The starting design was a 64-residue minibinder, a helix followed by a four-stranded sheet, modelled against a glycoside hydrolase family 3 N-terminal domain-containing protein from Rhodococcus erythropolis.

Target sequence: MPHSEIARIAAAFVHGVQTSGVAAIAKHFPGFPVLEHDPAAKDTAVGAKGWSTKTLTPFKAVVNAGVSRMMIGPAIVEAVDPTAPTTASSITVRASQEDLGFRGVVGSDDLDSPATARGRAPAETALASLLAGADRLLIPGGDEVATVAKSLAAAAVRNPIVGERLRNAANRVRALVNATDLCDFPGKQKRG

Starting design: DDDLLEQIRKRLKKGRVELIFDVDEDGENPIINLEAEDDGRVILRVYRDDDGDIRYVVEPDDDD

Here is the predicted structure of the unmutated complex.
């Protein structure tokens, strides 16, 4: 299926889902060769060499349709940023925001994937993703989750750069919640 | 507090957890809410107390 067909279908899906009060997620930005292939497959641990600017066409369409959330993928996409996995690539996050105009919430993919973690401890991977521009993080459950969160909070207190990133992430999350509430959805949102 | 940690572990299961960033009322101190991916409920809140220490609190079932 050509990128332009994928773009048209995806934009219609975003419109339909979000007019019914559900936040849609565009994933896995910036794409791995073509959107018709799942970039979360096991072989996505390898850098994506088939990427072209046409890969962005469906993402541009869903951003223009007002997609609320974007999930950044786990692999290195060399044409975009050869130096870091997408979950830790500030260049990639900035491209979604500056080149496509995305203003919603950026979420990480699963941070324990081998392509993302690359042997790092969970707290290091989480910090790198927050610094890269992720506004919410997805990590495996277990005993260490509270420790990872405490480590990030402590880093935000100690390091003004981390603190600013955390506040920016918080602001984006709050903006999404407020936009959802303005659409008058049944309220389980007060817990936040 | 071992009983509290045990309840947290049961709620978090072996699935995924989302870390959702927030700040306190003044906008100065970090808050991190831990939500289970399965049900989306905030289970644990990590925050900075008045003494500057990073602590956590379990979100109660009853939030009157």

All structures here were computed, so every effect on binding is a prediction and not a measurement.

The binder's first strand lay alongside a target strand, with backbone hydrogen bonds from its Val17 and Leu19 to the target's Ile139 and Leu137. Its sheet covered the target helix running from Asp143 to Val157, while its Arg9, Arg16, Glu18 and Asp22 formed salt bridges around this largely nonpolar patch.

The first mutant carried glutamate in place of Arg16 and arginine in place of Val17. Arg16 had paired with the target's Asp110 and touched Leu138, and the Val17 side chain had rested on the target's Val145. Compared with the starting design, the mutant showed a large loss of predicted affinity. It could not be placed reliably on the target. Glutamate probably repelled Asp110, and arginine brought a charge to a nonpolar contact, but the pair did not reveal which mattered more.

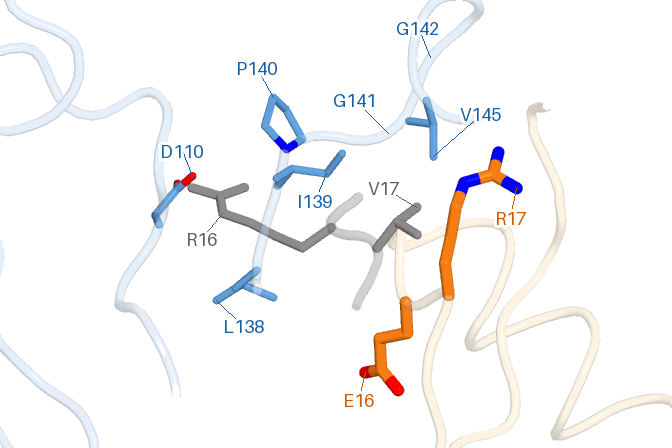
Glutamate at 16 and arginine at 17, overlaid on the starting pose near target Asp110, Leu138 and Val145, with old side chains gray, new ones orange and target residues blue. Throughout, dashed lines are the polar contacts of just the one model drawn; the text follows the consensus of the predictions, so the two can differ.

The next mutant had isoleucine in place of Val17, the first-strand residue bonded to the target's Ile139 and touching Val145. With this swap, predicted binding went down. No dependable arrangement of the complex emerged. Isoleucine keeps valine's branching and adds a single carbon, so space beside the paired strands may have been limited.

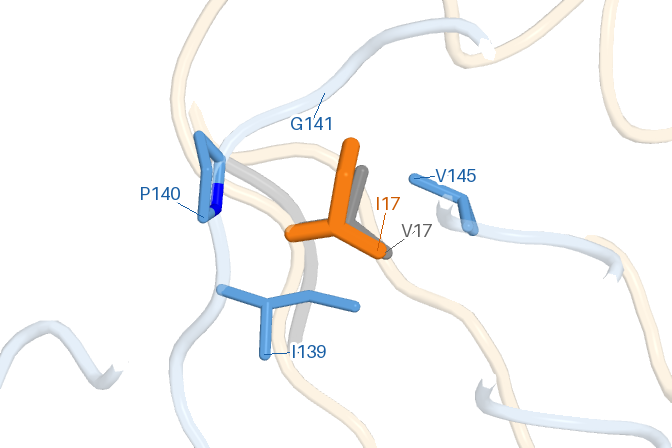
Isoleucine in place of Val17, beside target Ile139, Pro140, Gly141 and Val145.

Further along that strand, phenylalanine was tried in place of Leu19, which had bonded to the backbone of the target's Leu137 and leaned on Ile139. In predicted binding, this mutant was probably indistinguishable from the starting design, and it was not kept. The backbone bond survived, and the ring reached the target's Leu137, Ile139, Val145, Val148, Ala149 and Leu152. The pocket apparently had room for a ring, although the wider contact brought no clear benefit.

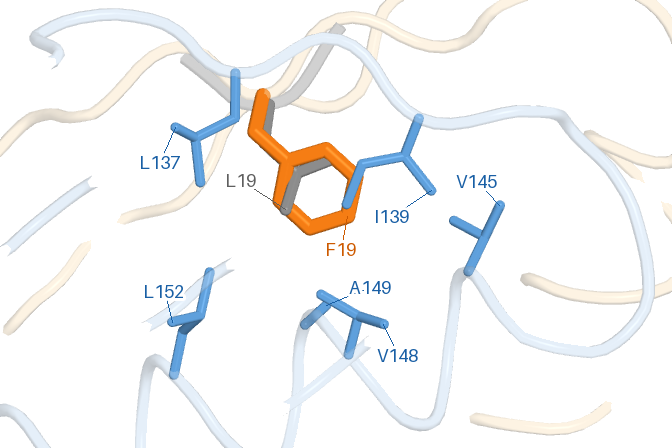
Phenylalanine in place of Leu19, among target Leu137, Ile139, Val148 and Leu152.

At the strand's end, glutamate went in place of Val23, which had lain against the target's Arg167 and made a backbone hydrogen bond to Arg174. The swap was expected to weaken the complex, and the mutant's position on the target was uncertain. Nearby arginines might seem to invite an acid, but valine probably suited the nonpolar stem of Arg167 and supported the strand better.

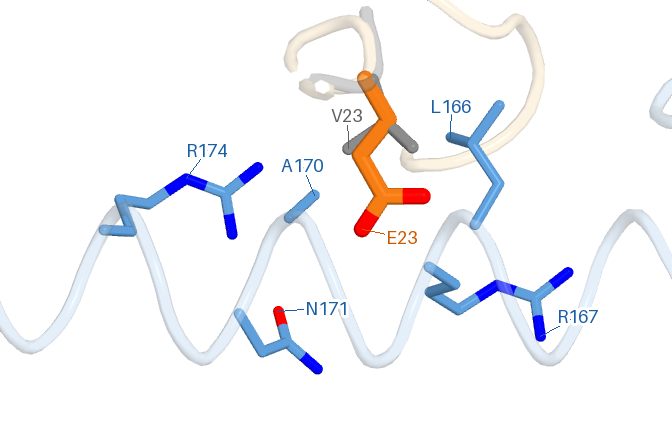
Glutamate in place of Val23, near target Arg167, Ala170 and Arg174.

On the second strand, valine was put in place of Ile32, which had covered Ala149 and Ala153 of the target helix. Against the best design so far, still the starting one, predicted affinity fell sharply. The model gave no trustworthy contacts. Alanines project very little, so the binder may have needed isoleucine's extra length to reach them.

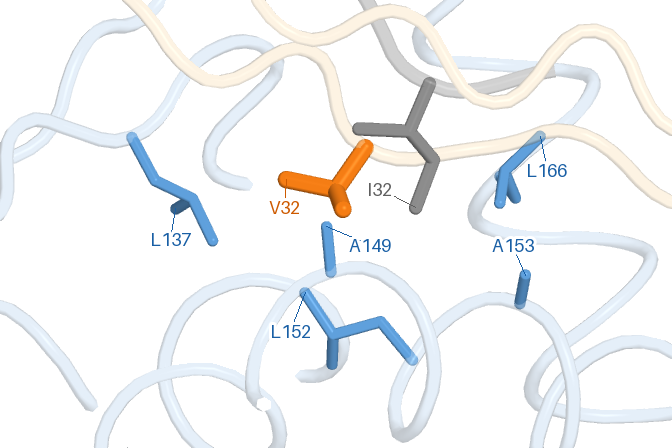
Valine in place of Ile32, overlaid on the earlier pose near target Ala149, Leu152 and Ala153.

Another mutant combined arginine in place of Val17 with arginine in place of Ile32. The old side chains had met the target helix, the valine at Val145 and the isoleucine at Ala149 and Ala153. With both swaps made, computed binding dropped steeply, and no convincing complex formed. Burying long, charged side chains against a nonpolar surface was the likely cost, though neither swap was tested alone.

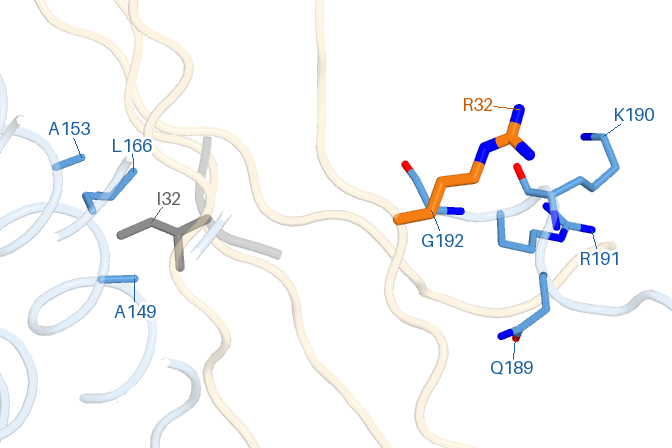
Arginine in place of Ile32 in the double mutant, overlaid on the earlier pose near target Ala149, Ala153 and Leu166.

Tryptophan was then tried in place of Pro30, a second-strand residue nestled among the target's Ala153, Ala156, Val157 and Leu166. The prediction was for a far looser complex than with the best design so far. Its geometry remained unresolved. A hollow that fitted compact proline was probably too shallow for an indole ring, and losing proline's backbone constraint may also have hurt.

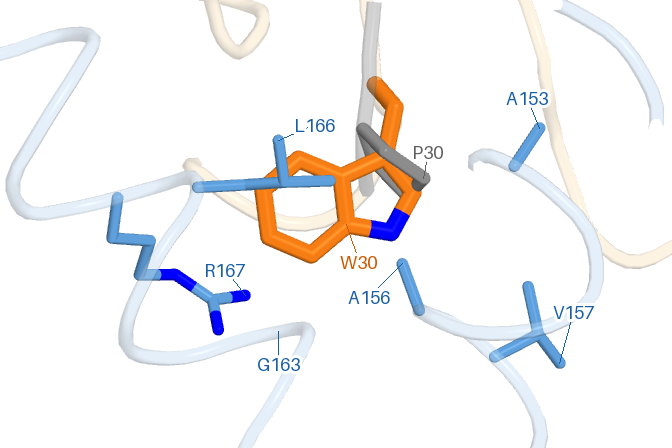
Tryptophan in place of Pro30, beside target Ala153, Ala156, Val157 and Leu166.

Back on the first strand, glutamate went in place of Asp22, the salt-bridge partner of the target's Arg174. This swap was expected to weaken the complex greatly, and it left no reliable pose to inspect. Since the charge was unchanged, the length and positioning of the acid seemed to matter.

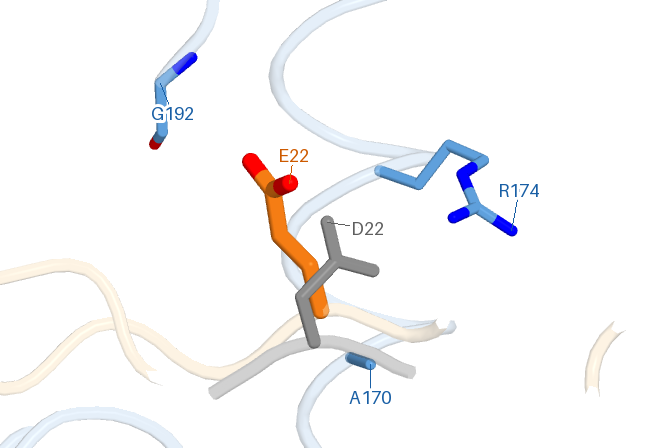
Glutamate in place of Asp22, near target Ala170 and Arg174.

The following mutant had tyrosine in place of Ile32, over the target's Ala149 and Ala153. Relative to the best design so far, it showed a large loss of modelled affinity, with no settled placement on the target. Taken with the valine result, this suggested a closely fitted site, where either a shorter side chain or a bulky ring disturbed the packing.

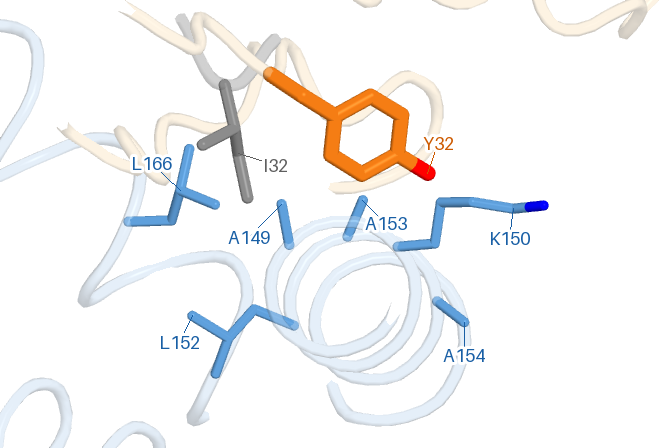
Tyrosine in place of Ile32, overlaid on the earlier pose near target Ala149, Lys150 and Ala153.

Isoleucine was next put in place of Leu19, whose backbone had paired with the target's Leu137 and whose side chain had touched Ile139. Predicted binding went up, and this mutant became the best design so far. Ile19 retained both interactions and added packing against the target's Leu137 and Leu152. Elsewhere, the binder's Ile8 reached target Val145, and its Val46 reached target Val157. Isoleucine branches close to the backbone and favors strands, so it may have steadied the pairing while fitting the pocket. Phenylalanine had touched more without a gain, which pointed to shape over size.

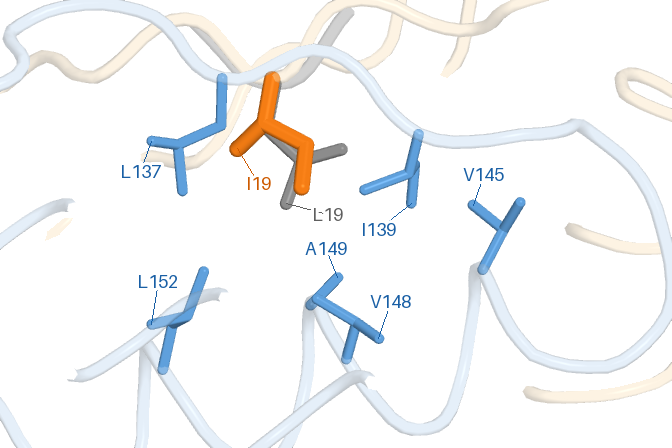
Isoleucine in place of Leu19, among target Leu137, Ile139 and Leu152.

With Ile19 carried forward, isoleucine was tried in place of Leu34, a second-strand residue lying on the target's Val145 and Ala149. Predicted affinity was about level with the best design so far, and leucine stayed. Ile34 touched the same residues. The binder's Arg16 and Val17 gained contacts around target Ile139, while its Leu5 and Ile8 lost contacts around target Ala146, and these shifts may have offset each other.

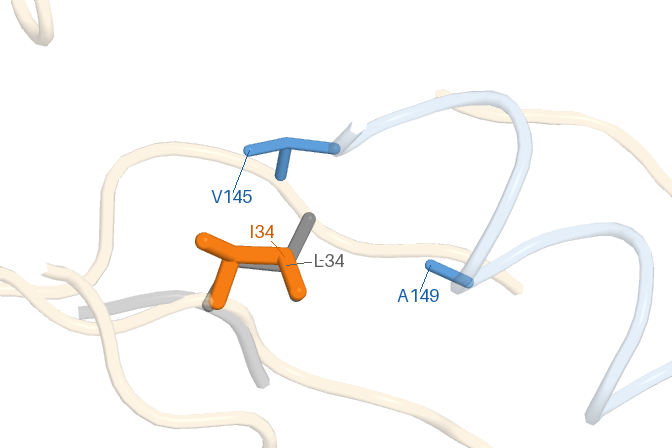
Isoleucine in place of Leu34, against target Val145 and Ala149.

In the loop after the binder's helix, valine went in place of Leu12 together with arginine in place of Lys13. Leu12 had made a backbone hydrogen bond with the target's Gly142, whereas Lys13 had only grazed Gly141 and Gly142. The pair was expected to strengthen the complex, and both swaps joined Ile19 in the best design so far. Val12 kept its bond and Arg13 added a backbone bond to Gly142, although the binder's Ile8 lost touch with target Val145. The loop may have settled into a better shape, but neither swap could be credited separately.

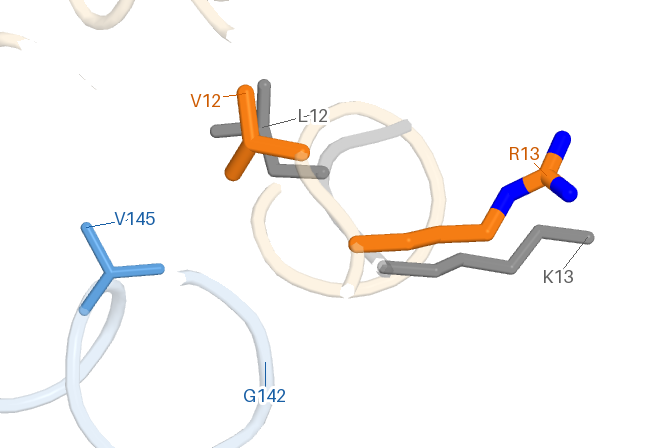
Valine in place of Leu12 and arginine in place of Lys13, near target Gly142 and Val145.

Leucine was then put in place of Asp24, which sat in the loop after the first strand and had no lasting contact with the target. Compared with the best design so far, the mutant lost much of its predicted affinity and could not be positioned with any certainty. Contacts did not explain this. Aspartate often stabilizes turns, so the cause may have lain within the binder.

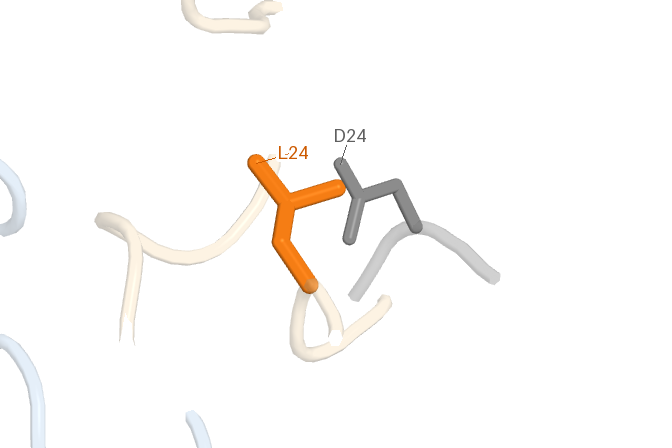
Leucine in place of Asp24, overlaid on the earlier pose, with no target residue close enough to draw.

Just before the second strand, leucine went in place of Asn29, another loop residue without a steady partner on the target. With this swap, computed binding rose, and it was carried forward. Leu29 made no consistent target contact either. The binder's Pro30 regained contact with target Ala153, while its Ile32 lost Leu152 and Ala153 and its Val46 lost Ala153. These shifts did not account for the gain, which may have come from the loop's conformation.

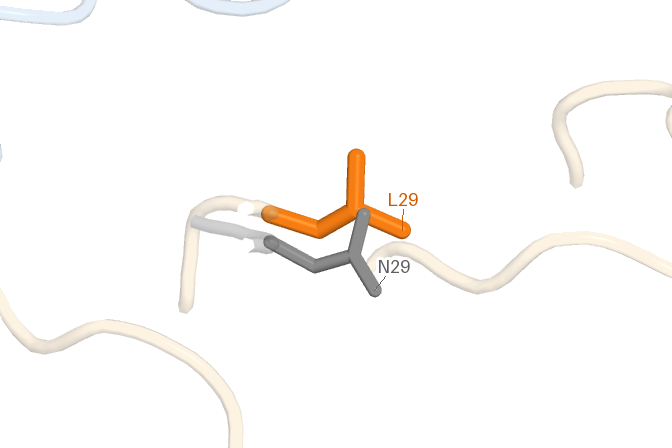
Leucine in place of Asn29, with no target residue close enough to draw.

Isoleucine was also tried in place of Phe21, whose ring had extended from the first strand among the target's Leu130, Asp135, Leu137, Leu152, Leu166 and Ala169. The mutant was predicted to bind far more loosely than the best design so far, and it yielded no credible pose. The smaller side chain probably left much of this pocket empty.

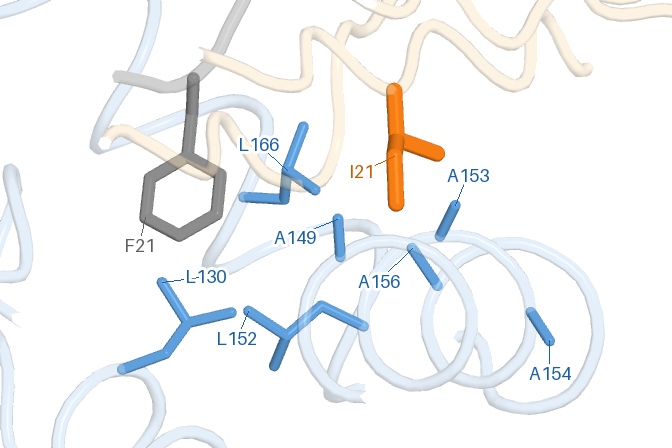
Isoleucine in place of Phe21, overlaid on the earlier pose near target Leu130, Leu152 and Leu166.

The best design overall carried Val12, Arg13, Ile19 and Leu29. Its interface was modelled with confidence, and it was predicted to bind far better than the starting design.

Final design: DDDLLEQIRKRVRKGRVEIIFDVDEDGELPIINLEAEDDGRVILRVYRDDDGDIRYVVEPDDDD

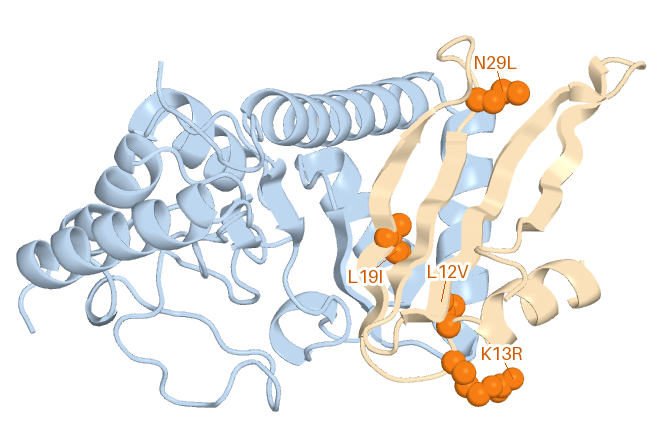
The final complex, with the target pale blue, the binder pale orange and the changed side chains Val12, Arg13, Ile19 and Leu29 as orange spheres.

The predictions favored a binder that paired a strand with the target's Leu137 and Ile139 and extended the backbone bonding to Gly141 and Gly142, through a loop carrying Val12 and Arg13 together. The binder's nonpolar positions were best served by closely matched shapes: valine at 17, isoleucine at 19 and 32, an aromatic ring at 21, compact proline at 30 and valine at 23, with either leucine or isoleucine at 34. Around them, the favored design kept Arg16 opposite the target's Asp110 and Asp112, and a short acid at 22 opposite Arg174. The salt bridges from binder Arg9 and Glu18 persisted but went untested. The predictions argued against adding charge to the nonpolar face, resizing its snug side chains, or assuming that loops away from the target were free to change, since leucine was favored at 29 and strongly disfavored at 24.